# Swapping residues in a minibinder against citrate lyase holo-[acyl-carrier protein] synthase

The target was citrate lyase holo-[acyl-carrier protein] synthase from Dethiosulfovibrio.

Target sequence: MGYESMDLILAAREARWNLRKQLSRTYGKPVLSLSMTVPGPDKSAPGIFWALRVISDEVEKTLGYVLSRRSDLDGSDGPSVHWVVDLSGRELKKKALAIEESHGLGRIADLDVLDENGAPLGRSDLGFPPRRCLICDRPAKECSYCRRHGLSELLEAIEGILEKSGWRE

Starting binder sequence: MIIEILEEMAELLANGKEEEAYEKLREALEIVYKENGKPLDDRELRKFFRYFKREFEESGKDEDKVFDLFFEYLDFKGLKVFSDN

Predicted structure:
Amino acid sequence: MGYESMDLILAAREARWNLRKQLSRTYGKPVLSLSMTVPGPDKSAPGIFWALRVISDEVEKTLGYVLSRRSDLDGSDGPSVHWVVDLSGRELKKKALAIEESHGLGRIADLDVLDENGAPLGRSDLGFPPRRCLICDRPAKECSYCRRHGLSELLEAIEGILEKSGWRE
Amino acid sequence: MIIEILEEMAELLANGKEEEAYEKLREALEIVYKENGKPLDDRELRKFFRYFKREFEESGKDEDKVFDLFFEYLDFKGLKVFSDN
């Protein structure tokens, strides 16, 4: 029974990868993908859908015109939104990282970029430091213990971030 | 320590040393499975390793992805790390 839940999440991730590649091939342009960084098997909390919408609005405000927008609100690995954008991959990743770093909900968002050739761009490609732990202000690598202290601590931290940003219920 | 094993795994994956990276993942999980009194399933681990590698590559070879996926796997399996890390 537990394996089926993990299998569904992994299948949803593969479907998301295939969609991103399909968009990249179809348009020949960079693809920005938003998903939520949610630990554990429950990827579908109502606050997560709210946060996705808030960050999506910020992304669209930042980008303006986009060539295509695709959302998946039913996936087993939580909700996601994808945009095809007429920018260079590096410009797009720079904007994505700015949102992740500065927005109150940015700490629970993954804004992933495929460049104009369909190649993934990582934080190090633009000289950005590793992500920081949700619970403490240390690099994630040094804070593996935070992830090990329990799923409940991480989920409480996420809930706190949501509430601070205006989520109720 | 498991943290150092995962760091080595990430470096091996980044250098295209796939089989050596798998052995590091197996080494880390063997410690956890022994601590939890459960047998490790090599067939399932190979299946999971393929996703591990794909996620790492899709992130732009982000070391943090290795740690995220490892602890996510433990959560799904109901496995705990008992070390004093």

All structures and binding outcomes here were predicted by computation, and none was measured.

1. The first design combined S59→Q in the binder's helix 3 with D64→N, F71→D and E72→Q in helix 4. S59 had grazed target L121 and G122, and D64 had hydrogen-bonded to the backbone of target R131. F71 had rested against target S144 and R147, while E72 formed salt bridges with target R13 and K43. When these swaps were introduced, predicted binding became far looser, so the starting binder remained the parent sequence. The variant could not be placed reliably on the target. Losing an aromatic ring and a paired charge may have hurt, but no swap was isolated.

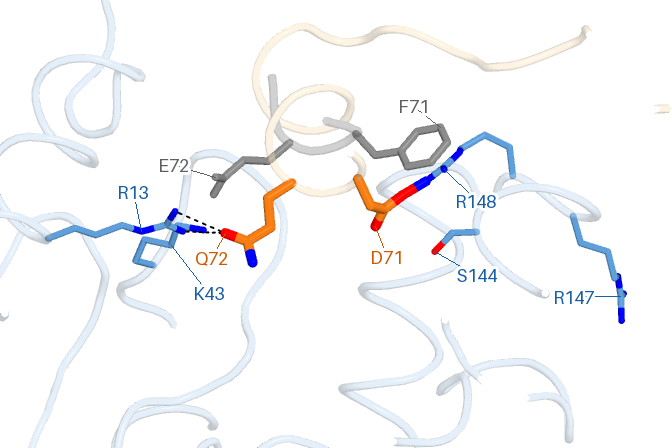
Binder swaps F71→D and E72→Q, with old side chains in gray, new ones in orange, and target R13, K43, S144, R147 and R148 in blue. Dashes in these pictures mark polar contacts in a single prediction; the text counts only contacts that most of the models share.

2. The next design made E72→V alone, replacing the helix 4 glutamate that paired with target R13 and K43. The swap rendered the binder less potent in the prediction and was dropped. No dependable binding arrangement emerged, plausibly because valine cannot complement two positive side chains.

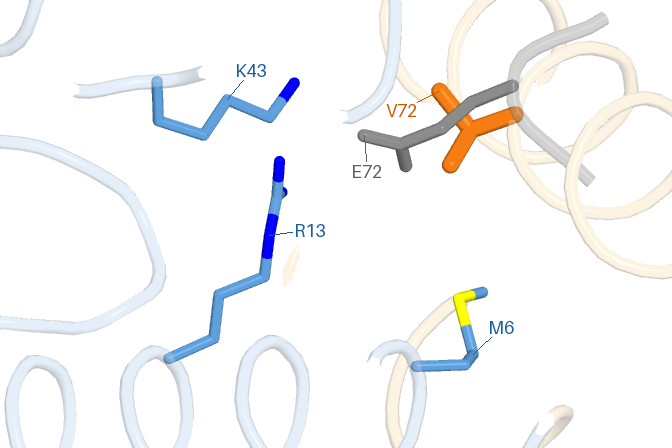
Binder E72→V beside target M6, R13 and K43.

3. D64→Y replaced the helix 4 aspartate that hydrogen-bonded to the backbone of target R131. Its predicted effect on binding, judged against the parent sequence, was an improvement, and it was carried forward. Y64 lay against target A140, and the surface buried by its ring may have outweighed the lost hydrogen bond. Elsewhere, binder F48 left target M6, binder F76 left target P41, and binder R54 lost its salt bridge to target E14.

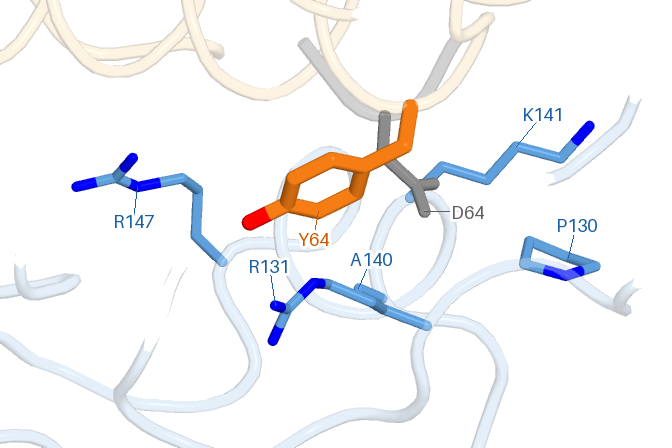
Binder D64→Y among target P130, R131, A140, K141 and R147.

4. This design joined I2→V in helix 1, Y33→K in helix 2 and F76→S in helix 4. I2 had touched target Y145, Y33 had no lasting target contact, and F76 had covered target M1, M6 and I9. The combination was worth a look because it greatly impaired predicted binding, and it was discarded. Its position on the target was uncertain. A small polar serine would cover that hydrophobic patch poorly, although the other swaps could have contributed.

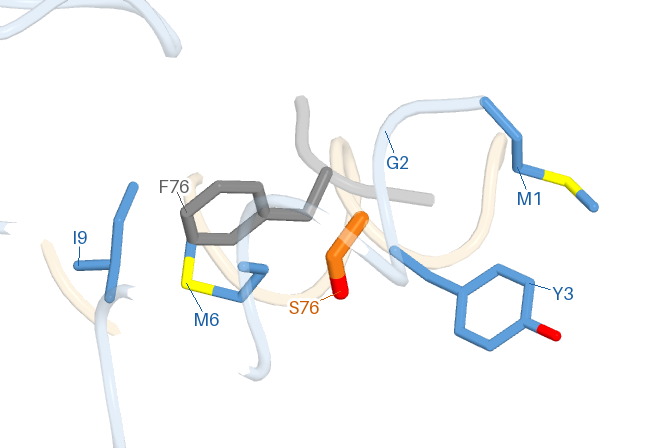
Binder F76→S near target M1, G2, Y3, M6 and I9.

5. F76→A, on its own, removed the ring that lay against target M1, M6 and I9. Versus the parent sequence, this design was predicted to bind far worse, so F76 stayed. No convincing complex was modelled, suggesting that this parent sequence depended on hydrophobic contact that a methyl group could not supply.

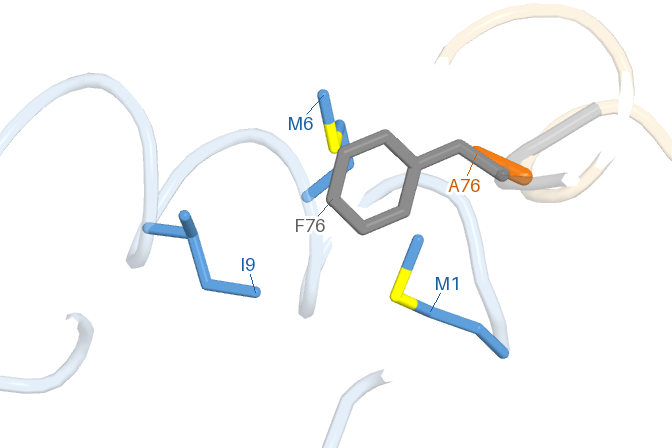
Binder F76→A facing target M1, M6 and I9.

6. I2→W and I3→M changed the helix 1 isoleucines that leaned on target Y145, while D62→L changed a loop residue with no consistent target partner. With these swaps introduced, modelled binding was much looser, and none was kept. The binder found no well-defined position. Differently shaped side chains may have fitted target Y145 poorly, or leucine may have disturbed the loop.

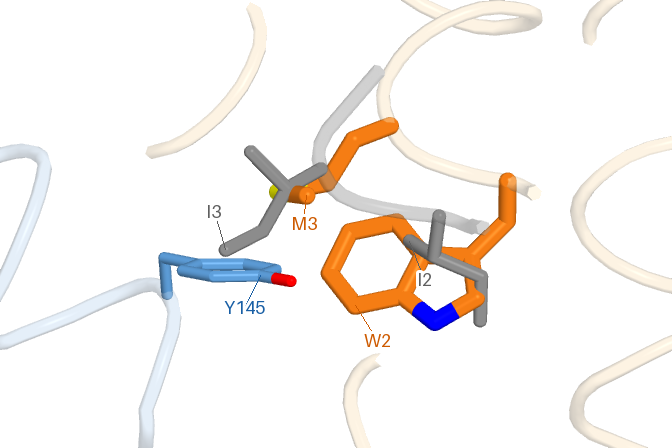
Binder I3→M and I2→W next to target Y145.

7. Y51→W in helix 3 came with E63→D and K65→A in helix 4. Y51 had contacted target L10, E14 and W17, with a hydrogen bond to E14. E63 had formed a salt bridge with target K141, and K65 had brushed target D110. The swaps rendered the binder less potent by prediction and were set aside. W51 still met target L10 and E14 but lost the hydrogen bond and the W17 contact, while D63 and A65 had no steady partners. Binder E55 also lost its hydrogen bond to target W17, though binder F76 regained target P41. Either the bulkier ring or the shorter helix 4 side chains could have been responsible.

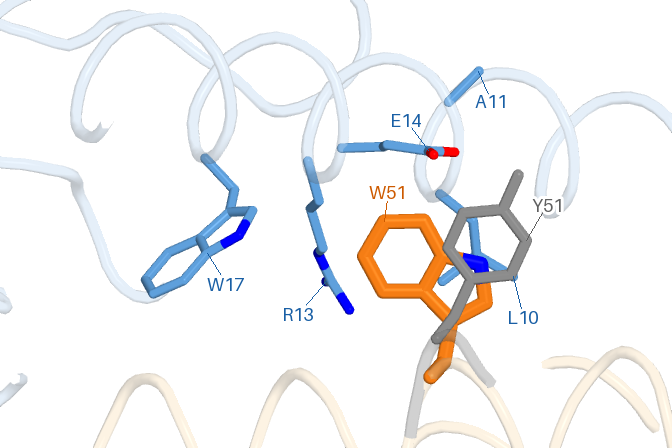
Binder Y51→W with target L10, A11, R13, E14 and W17.

8. F71→Y added a hydroxyl to the helix 4 ring that sat against target S144, Y145 and R147. Judged against the parent sequence, the effect was a reduction in predicted binding, so F71 was retained. Y71 touched target S144 and R147 but not Y145, and target W17 lost its contacts with binder Y51 and E55. These losses apparently outweighed renewed contacts between binder E44 and target Y3 and between binder R54 and target E14.

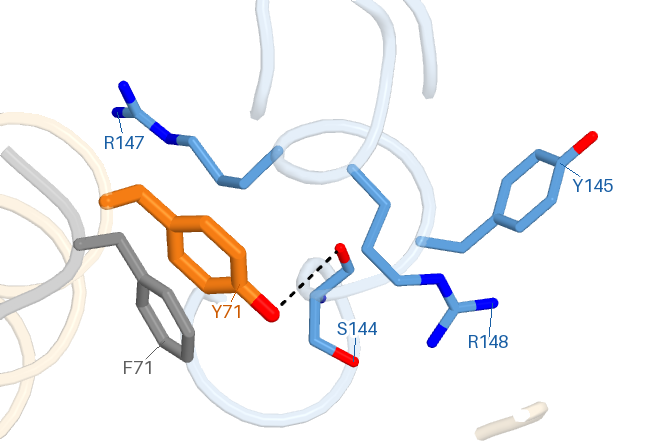
Binder F71→Y beside target S144, Y145, R147 and R148.

9. E7→L replaced a helix 1 glutamate that only lightly touched target K141 in the parent sequence. The swap deserved a look because it sharply impaired computed binding, and it was rejected. The resulting complex was too uncertain to interpret. A negative charge near that lysine may have mattered more than the light contact implied.

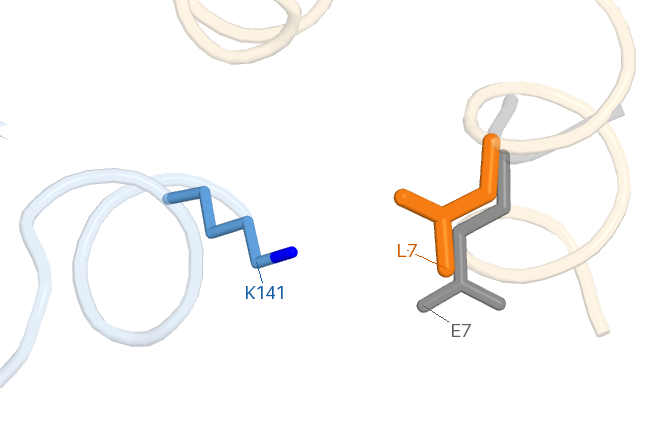
Binder E7→L near target K141, with the variant laid onto the parent sequence's pose.

10. F56→Y altered a helix 3 residue with no stable target contact. Versus the parent sequence, the design was predicted to bind better, and it took over that role. Y56 made no stable target contact either. Binder F76 picked up target P41, while binder E63 lost its salt bridge to target K141. These contacts did not clearly explain the gain.

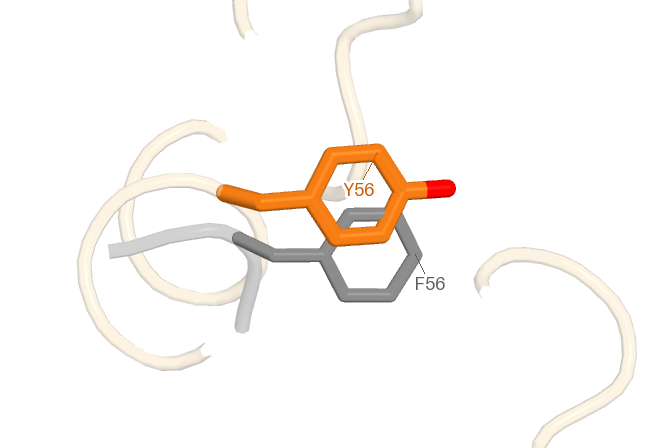
Binder F56→Y, with no target residue close enough to be drawn.

11. Y64→D restored the original aspartate, removing a tyrosine that lay on target A140 and now hydrogen-bonded to target R147. Once this swap was introduced, predicted binding was far looser, so Y64 stayed. D64 recovered its bond to the backbone of target R131, and salt bridges returned from binder R54 and E63 to target E14 and K141, respectively. However, binder Y51 and E55 lost contacts with target W17, and E55 lost a salt bridge to target R16. The tyrosine may therefore have helped seat helix 3 in this parent sequence.

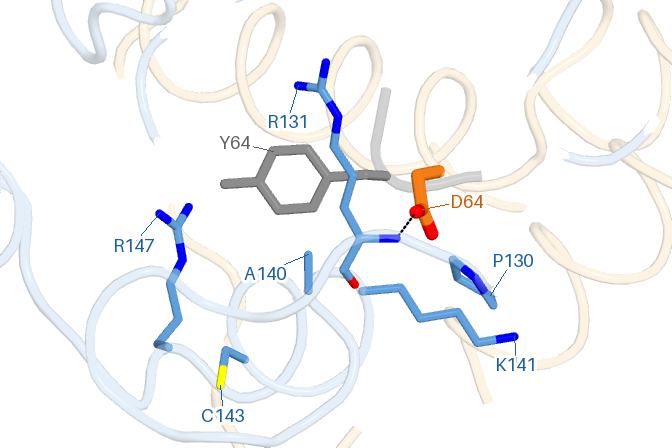
Binder Y64→D among target P130, R131, A140, K141, C143 and R147.

12. F76→A was tried in the parent sequence carrying Y56, where F76 covered target M6, I9 and P41. The swap rendered the binder far less potent in the model and was not adopted. Again no trustworthy complex emerged, suggesting that the ring was still needed in this setting.

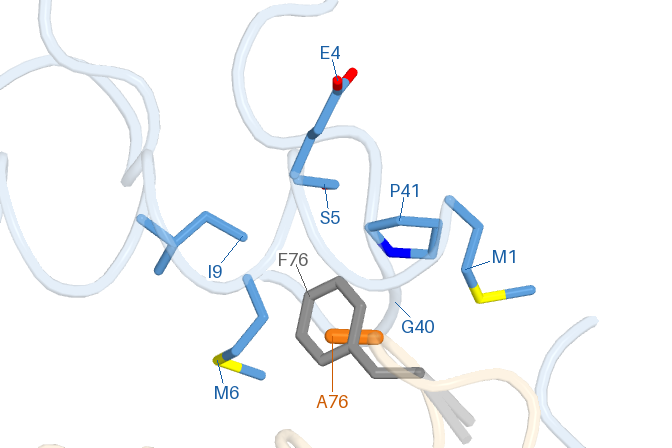
Binder F76→A near target M1, M6, I9 and P41.

13. Y64→D, D68→N and F71→Y changed helix 4 together. Y64 had touched target A140 and hydrogen-bonded to target R147, D68 had formed a salt bridge with that arginine, and F71 had lain against target R147 and R148. Their predicted effect on binding, judged against the parent sequence, was an improvement, and all were carried forward. D64 skimmed target P130, R131 and K141, N68 grazed target S144, and Y71 rested on target S144 and R147. Binder F48 gained target M6 and L10, and binder R54 paired with target E14, while the contacts from binder Y51 and E55 to target W17, and from E55 to target R16, were lost. Y64→D and F71→Y had each weakened predicted binding alone, so D68→N or the combination may have let the helices settle differently.

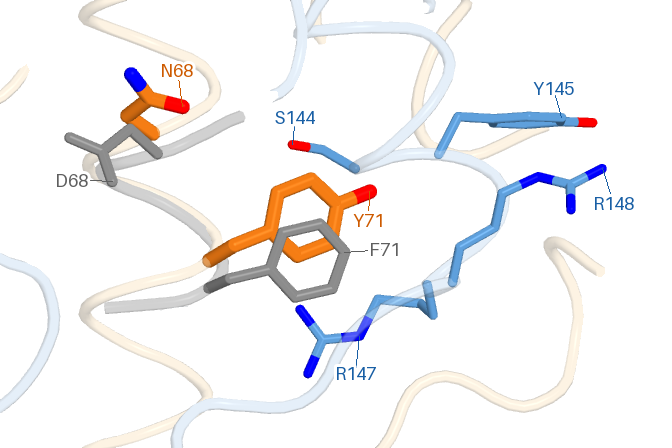
Binder F71→Y and D68→N beside target S144, Y145, R147 and R148.

14. This design combined A10→I in helix 1, Y51→F in helix 3, and L74→I and F76→A in helix 4. A10 and L74 had no persistent target contacts, Y51 had met target L10 and E14, and F76 had covered target M6, I9 and P41. The set was worth a look because it improved predicted binding, and it became the parent sequence. F51 kept the same partners, A76 retained only target M6, and I10 and I74 still had none. Binder F48 shifted from target M6 to Y3, while binder R54 and E72 came near like charges on target K21 and D77, respectively. The contacts did not show why alanine was now tolerated at position 76. The accompanying or recently inherited swaps may have adjusted the binder's packing, but none could be credited alone.

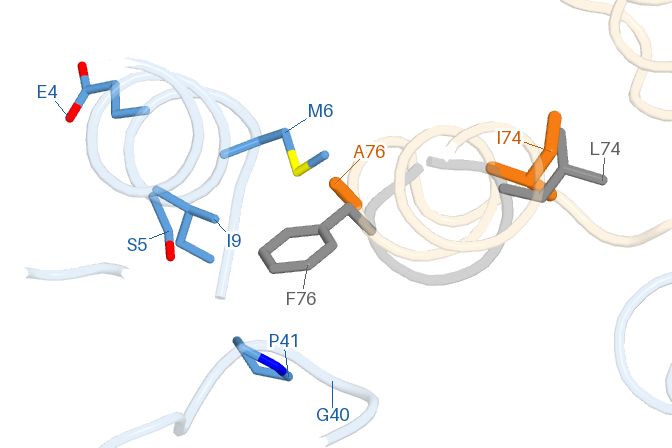
Binder F76→A and L74→I with target E4, S5, M6, I9, G40 and P41.

15. Y33→K, now alone, replaced a helix 2 tyrosine that had no regular contact with the target. Versus the parent sequence, it was expected to bind worse and was dropped. K33 had no target partner either, yet binder E44 and F48 stopped packing against target Y3, and binder F67 left target K141. The tyrosine may have supported the binder's fold and so helped position the contacting helices.

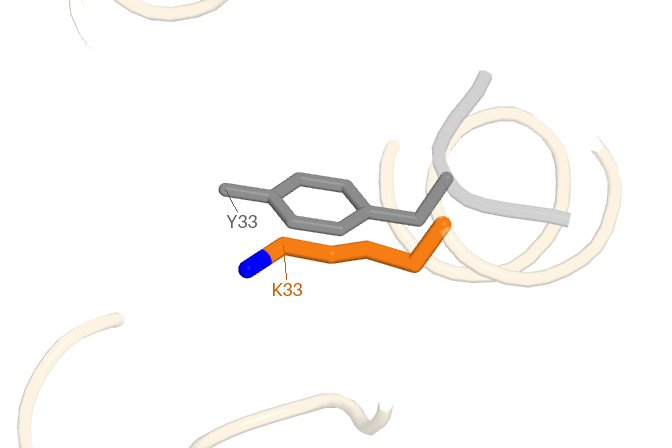
Binder Y33→K, with no target residue near enough to show.

16. R43→K exchanged one positive side chain for another at a binder helix 3 position without sustained target contact. With this swap introduced, predicted binding held about steady, and the parent sequence was kept. The lysine likewise found no target partner, although binder F48 lost touch with target Y3. Conserving the charge at such a position probably disturbed little.

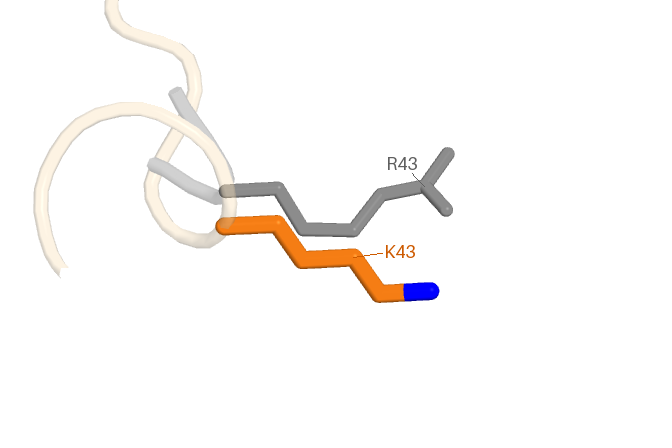
Binder R43→K, with no target residue within drawing range.

The best design overall was design 14, which was predicted to bind far better than the starting binder, with a confidently modelled interface. It carried A10→I, Y51→F, F56→Y, D68→N, F71→Y, L74→I and F76→A, while position 64 had returned to aspartate.

Final binder sequence: MIIEILEEMIELLANGKEEEAYEKLREALEIVYKENGKPLDDRELRKFFRFFKREYEESGKDEDKVFNLFYEYIDAKGLKVFSDN

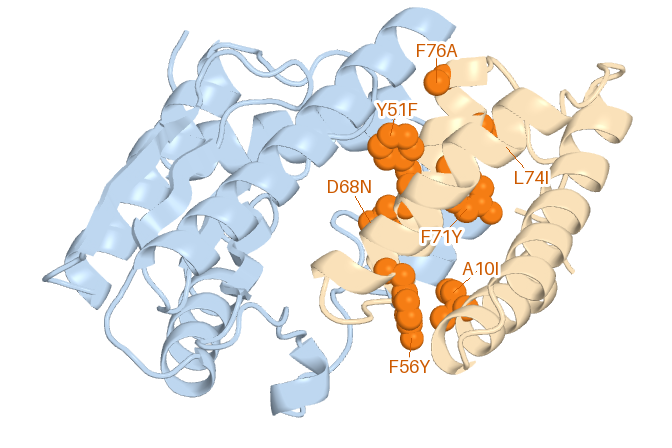
The whole final complex, with the target in pale blue, the binder in pale orange and side chains that differ from the start as orange spheres.

Against this target, the predictions favored hydrophobic contacts bordered by complementary charges. On binder helix 3, that meant aromatic F48 and F51 around target L10, with F48 also reaching target Y3. Positive K47 paired with target D7, and R50 and R54 with target E14. Acidic E55 and E58 paired with target R13 and R20, respectively, and both lay against target W17.

On binder helices 1 and 4, the predictions favored isoleucines at 2 and 3 against target Y145, glutamates at 7 and 63 near target K141, and a glutamate at 72 for target R13 and K43. Position 71 suited an aromatic ring against target S144, Y145 and R147, with tyrosine favored only alongside binder D64 and N68. In the final model, binder K65 also paired with target D110 and D112, and binder D75 with target R147.

The predictions disfavored hydrophobic replacements for binder E7 or E72, and the removal of the F76 ring as a lone swap. They also preferred tyrosine at binder positions 33 and 56, although neither steadily touched the target. At positions 64, 71 and 76, the favored side chain depended on the rest of the binder, so those positions were best judged in combination with other swaps.